# A helical minibinder against a Flavobacteriales LTD domain-containing protein

The binder covers an acidic loop and a helix of mixed polar and hydrophobic character on its target, an LTD domain-containing protein from a Flavobacteriales bacterium. It is 93 residues long and forms two helices. All structures and effects on binding described here come from computational prediction, not from laboratory experiments.

Target sequence: MNKLYTLTLCIFSVIAFSSCEKCSTCTTTSEDPETFGTVITDEVCGSGRDYDDQIEIYNTANWDCVEND

Starting binder: DIIIILIIILIELFIKKFRLERRAKKTEKKIKKLKEYIKEIEKNGGGGPEAKKIIKKAKKILQFYIQLYRYLKRKIKQYKILMIILIILLLLN

Initially, the binder's second helix lays Phe64, Gln67, Leu68, Tyr71 and Lys75 along the target helix that includes Asp50, Gln54, Ile57, Tyr58 and Ala61. Both binder helices meet the target loop from Glu31 to Glu34. Each trial edits the reference, meaning the best design so far, and is compared with it. Edits always refer to binder residues.

## Polar contacts and the acidic loop

Trial 1 combines I5R, R23K and K75R, and predicted binding is essentially unchanged. On the first helix, Lys23 trades arginine's hydrogen bond to the target's Gln54 for a salt bridge with Asp42 and hydrogen bonds to Tyr58 and the Glu43 backbone. Arg75 keeps lysine's salt bridge with target Asp50. Position 5 loses a faint touch on target Cys10, and binder Lys57 leaves Glu31. The polar contacts are rearranged with no net benefit, so the starting design stays the reference.

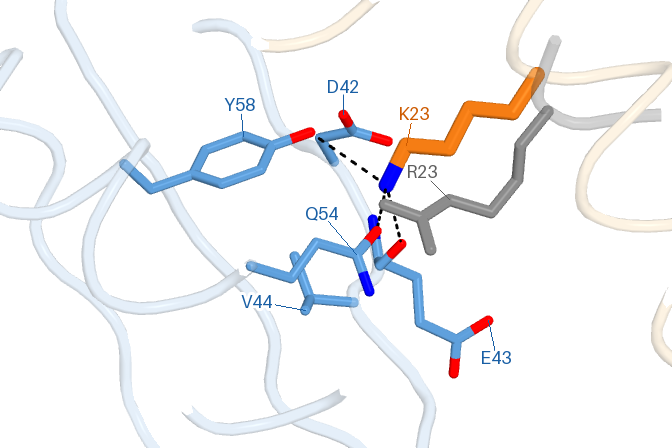
R23K is shown near target Asp42, Glu43, Gln54 and Tyr58, with the old side chain gray, the new one orange and target residues blue, as in all close-ups. Dashes in these pictures mark polar contacts in a single prediction; the text counts only contacts that most of the models share.

Trial 2, I8F with I61L, also leaves predicted affinity about level. Neither residue at position 8 holds a contact with the target. Leu61 keeps isoleucine's contact with target Glu31 and reaches Asp32, while binder Lys57 slips off Glu31. Exchanging these similar aliphatic side chains seems to matter little, and neither edit is kept.

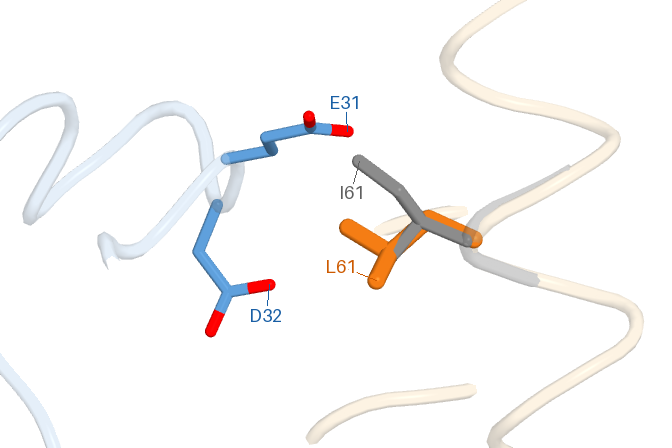
I61L is shown beside target Glu31 and Asp32.

With L34R and Q67N in trial 3, predicted binding again holds steady. Arg34 gives up leucine's nonpolar contact with target Pro33 and forms a salt bridge with Asp32, while the shorter Asn67 only grazes target Ile57. Binder Tyr65 loses its hold on Asp32, and Lys33 its close fit against Glu34. The new charge pair may simply offset these losses. The reference stands.

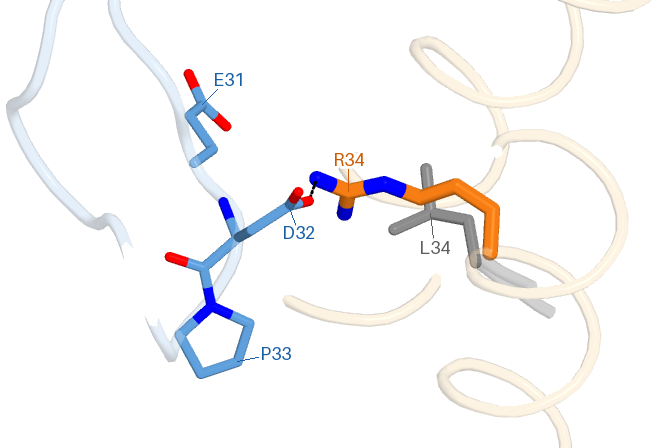
L34R is shown with target Glu31, Asp32 and Pro33.

## The face against the target's Asp50 to Ala61 helix

Trial 4 introduces I4L, Y37K and F64K, and predicted binding is greatly reduced. The variant cannot be placed reliably on the target, so only the old contacts offer clues. Ile4 has no lasting partner, Tyr37 rests on target Pro33, and Phe64 sits among target Ile57, Tyr58, Ala61 and Trp63. Putting a charge into that hydrophobic patch is the likeliest cause, though losing Tyr37 may contribute. The edits are dropped.

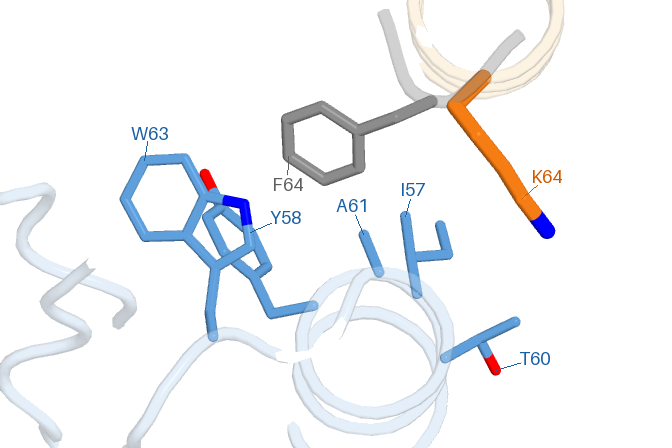
F64K is shown near target Ile57, Tyr58, Ala61 and Trp63, with the variant laid onto the earlier pose.

Trial 5 pairs I5Y with L68G. Predicted affinity is far lower, again without a trustworthy binding arrangement. In the reference, Ile5 just brushes target Cys10, whereas Leu68 lies against the ring of target Tyr58. Glycine removes that side chain and tends to destabilize helices, which makes L68G the stronger suspect, though it is not tested alone. Neither edit is kept.

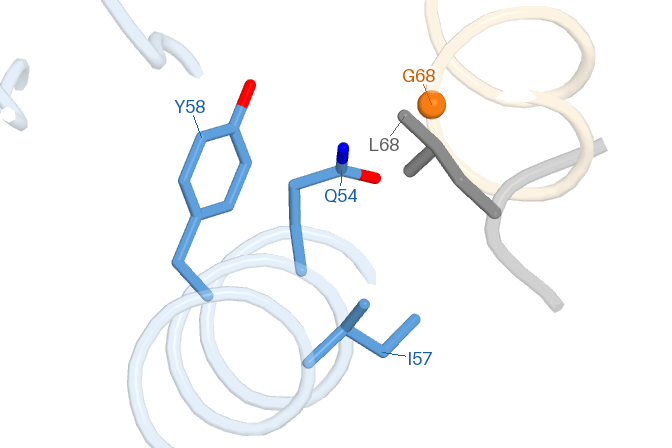
L68G is shown beside target Gln54, Ile57 and Tyr58.

Trial 6 makes the single edit Y71F, and predicted binding is improved. Tyr71 hydrogen-bonds to the target's Gln54 and Asp50 backbone, and leans on Gln54 and Ile57. Without the hydroxyl, Phe71 loses those bonds and settles against Asp50 and Gln54. The binder shifts, bringing its Ile9 onto target Ile15 and its Lys16 into a salt bridge with target Glu21. The hydroxyl may have favored a position in which the first helix engages less well. This variant becomes the reference.

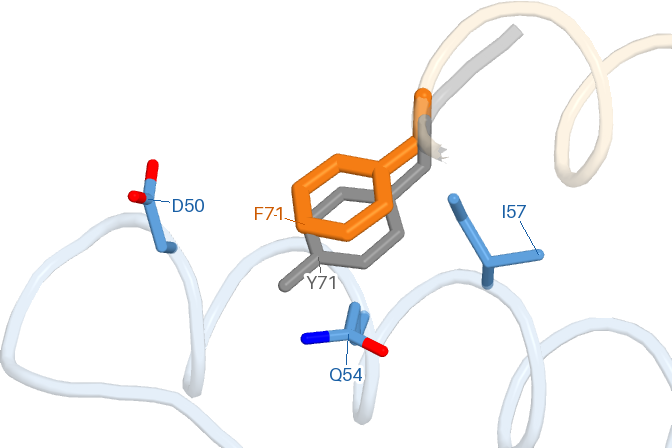
Y71F is shown with target Asp50, Gln54 and Ile57, the old binder laid onto the new pose.

## Contacts near Glu21, Glu34 and Asp53

Predicted affinity is lower for trial 7, which combines K16Y, R74Y and L86R. Tyr16 still touches target Glu21 but cannot pair with its charge as lysine does. Tyr74 loses arginine's glancing contact with target Asp53, and Arg86 loses leucine's contact with target Ile11. The binder moves, and its Ile9 leaves Ile15. Both electrostatic and hydrophobic losses could contribute, and the reference is retained.

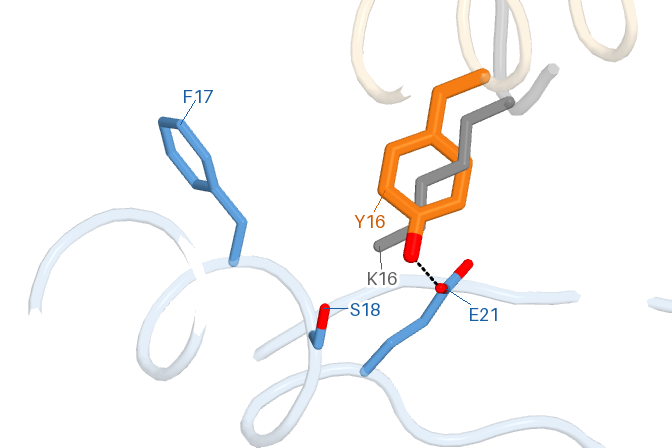
K16Y is shown near target Phe17, Ser18 and Glu21.

K33P, alone in trial 8, leaves predicted binding about the same. Lys33 lies against target Glu34 and forms a salt bridge with it, while proline makes no lasting contact. That bridge appears dispensable, perhaps because water competes for both charges. The contacts do not explain why a proline is tolerated within the first helix. Lys33 stays.

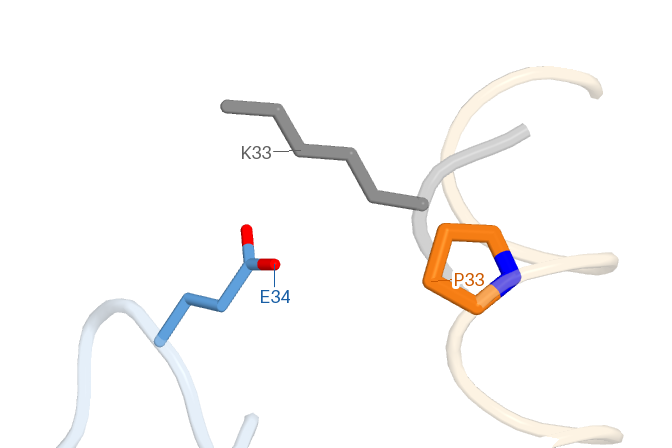
K33P is shown beside target Glu34.

Trial 9 brings together K16Y, F71Y and R74K, and predicted binding is reduced. Tyr16 replaces the salt bridge to target Glu21 with a hydrogen bond to the Cys45 backbone, although binder Arg19 now pairs with Glu21. Tyr71 regains its bond to the target's Asp50 backbone, and Lys74 has no steady partner. Undoing Y71F plausibly costs something, and both variants carrying Tyr16 fall behind, but the shares cannot be separated. Nothing is carried forward.

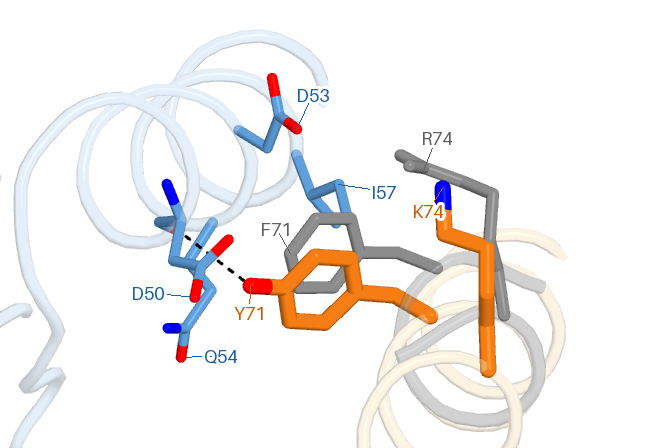
F71Y and R74K are shown with target Asp50, Asp53, Gln54 and Ile57.

For K16R with L82K, in trial 10, predicted affinity is higher. As the binder repositions, Arg16 preserves the salt bridge with target Glu21, fits closely against that residue and adds a hydrogen bond to the Ser19 backbone. Arginine's broad guanidinium group can serve a carboxylate and a backbone carbonyl at once. Position 82 has no steady contact before or after, so K16R is the more apparent explanation, though it is not isolated. Both edits enter the reference.

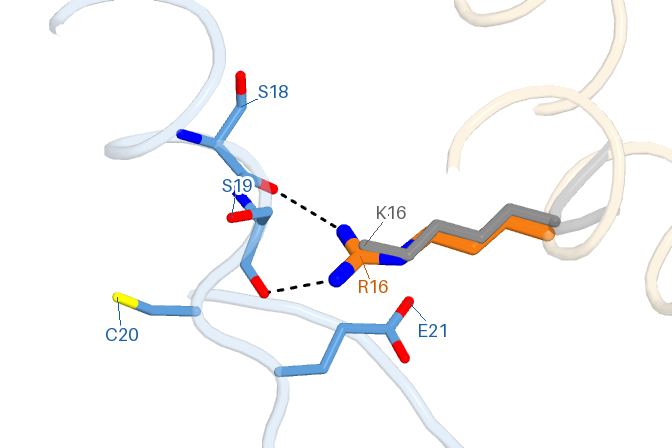
K16R is shown with target Ser18, Ser19, Cys20 and Glu21.

## The second helix, from Glu31 to Asp50 on the target

Trial 11 makes Y65M, L68P and F71L, and predicted binding is sharply reduced. No dependable complex emerges. In the reference, Tyr65 hydrogen-bonds to target Asp32, Leu68 meets Tyr58, and Phe71 covers Asp50 and Gln54. Methionine lacks the hydroxyl, leucine offers no flat ring, and proline can kink the helix in the middle of its binding face. Any of these could matter, and all are discarded.

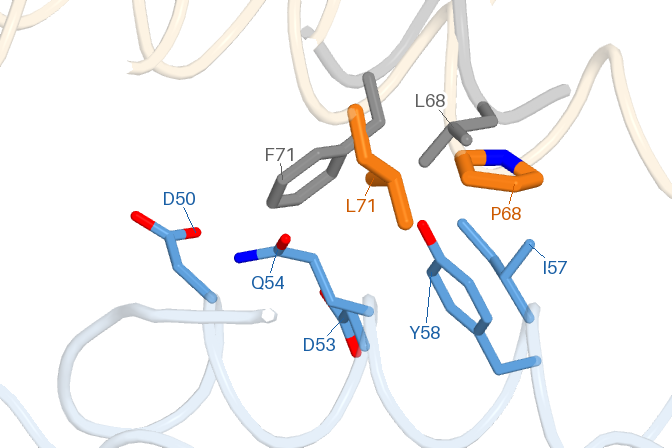
F71L and L68P are shown near target Asp50, Gln54, Ile57 and Tyr58, with the variant laid onto the earlier pose.

K57Y and K60R together, in trial 12, give lower predicted affinity. Neither lysine holds a steady contact in the reference. Tyr57 now rests against target Glu31 and hydrogen-bonds to it, while Arg60 forms a salt bridge with the same residue. These gains do not account for the decline, a reminder that extra contacts need not improve a design. Both lysines remain.

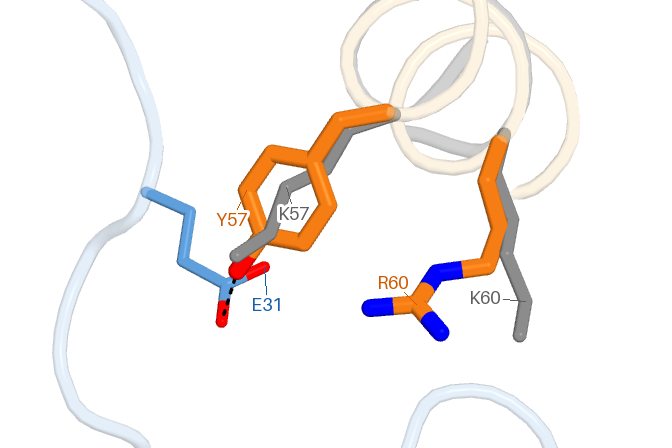
K57Y and K60R are shown around target Glu31.

Trial 13 combines K43E, I61V and K75L, and predicted binding is improved. Position 43 stays clear of the target, and the smaller Val61 keeps the contact with target Glu31. Leu75 still lies against target Asp50 but gives up lysine's salt bridge. Elsewhere, binder Phe71 reaches Asp53, Ile9 meets Val14, and Ile85 meets Phe17. A better nonpolar fit may outweigh the lost charge pair, but no single edit can take the credit. All three pass into the reference.

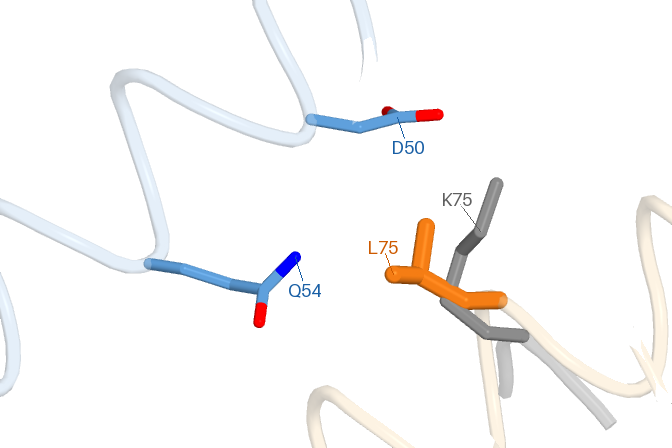
K75L is shown beside target Asp50 and Gln54.

## Near Val14, Tyr58 and the acidic loop

Trial 14 tests I5M, with no appreciable change in predicted binding. Ile5 only skims target Val14, and methionine finds no lasting partner. Together with the level result for the variant carrying Arg5, this suggests that position 5 contributes little. Isoleucine is retained.

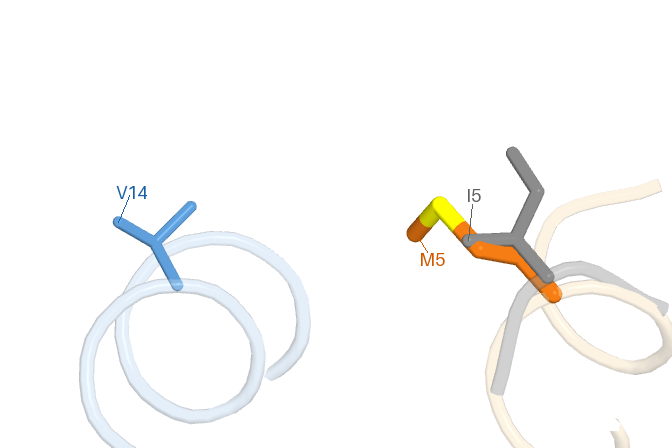
I5M is shown near target Val14.

With I9S, K33P and L68W in trial 15, predicted affinity is much lower. Small, polar Ser9 keeps only a trace of isoleucine's contact with target Val14, and Pro33 again lets go of Glu34. Trp68 spreads beyond target Tyr58 to Gln54 and Ile57, and binder Val61 reaches Asp32. Meanwhile, the first helix loses the links from its Arg23 to Gln54, Lys26 to Asp42 and Lys30 to Asp32. K33P alone was tolerated in an earlier reference, so suspicion falls mainly on weaker hydrophobic contact at position 9 or crowding by tryptophan. The variant is set aside.

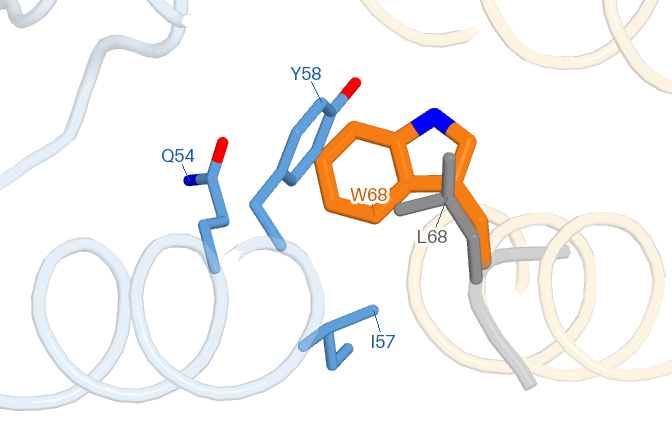
L68W is shown with target Gln54, Ile57 and Tyr58.

Predicted binding is effectively unchanged by V61Q in trial 16. Glutamine keeps valine's contact with target Glu31 and adds a hydrogen bond to Asp32, while binder Ile2 moves from target Cys10 to Ile11. Position 61 seems to accept polar and aliphatic side chains alike, and Val61 stays.

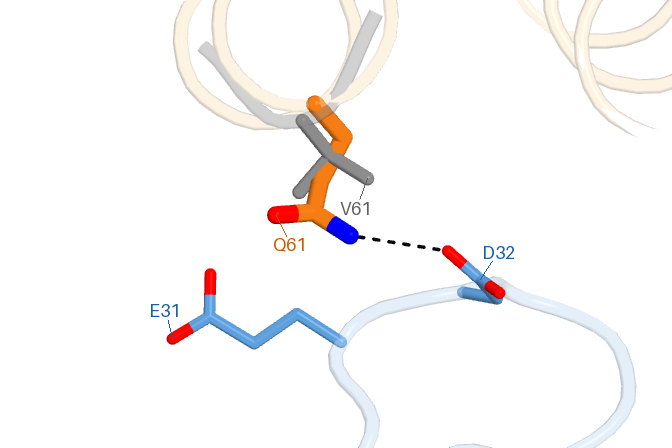
V61Q is shown beside target Glu31 and Asp32.

Trial 17 makes K60R on its own, and predicted affinity stays about level. Arginine forms a salt bridge with target Glu31 where lysine has no steady contact, apparently to little effect. This points to K57Y, or to the pairing, as the liability in trial 12, although the reference has changed since then. The edit is not kept.

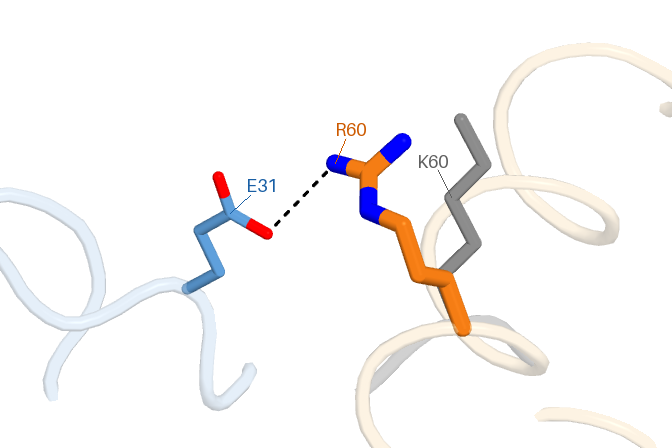
K60R is shown with target Glu31.

## The overall interface

The best design is the variant from trial 13, carrying K16R, K43E, I61V, Y71F, K75L and L82K. Its predicted binding is greatly improved over the start, and its interface is modelled with confidence.

Final binder: DIIIILIIILIELFIRKFRLERRAKKTEKKIKKLKEYIKEIEENGGGGPEAKKIIKKAKKVLQFYIQLYRFLKRLIKQYKIKMIILIILLLLN

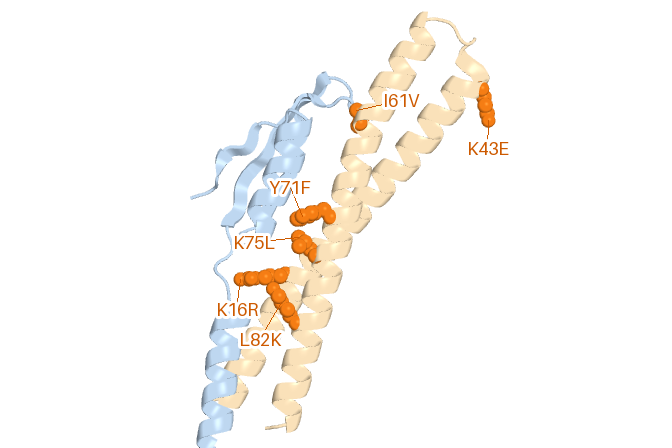
The final complex shows the target in pale blue, the binder in pale orange and the side chains that differ from the start as orange spheres.

The predictions favor a nonpolar face on the binder's second helix. Phe64 fills the patch formed by target Ile57, Tyr58, Ala61 and Trp63, Leu68 meets Tyr58, and Phe71 spans Asp50, Asp53, Gln54 and Ile57. Phenylalanine over tyrosine at position 71 is the one improvement traced to a single edit. Position 75 can do without a positive charge, despite neighboring target Asp50. Further contacts join binder Ile2, Leu6 and Ile9 to target Leu7, Cys10 and Val14, and binder Lys82, Ile85 and Leu86 to target Phe17.

On the first helix, the predictions favor a basic residue at position 16, with arginine reaching target Glu21 and the Ser19 backbone. Binder Arg19, Lys26 and Lys30 pair with target Glu21, Asp42 and Asp32, respectively, and Arg23 hydrogen-bonds to Gln54 and Tyr58. At the acidic loop, binder Tyr37 rests on Pro33 and Tyr65 bonds to Asp32, while adding further polar bonds there brings no predicted gain.

The substitutions to be wary of are lysine at 64, glycine, proline or tryptophan at 68, serine at 9, and tyrosine at 16 or 57. Each appears only alongside other edits, so these cautions are inferences. Overall, the predictions favor well-fitted nonpolar side chains against the target's helices, supported by basic residues on the binder's first helix.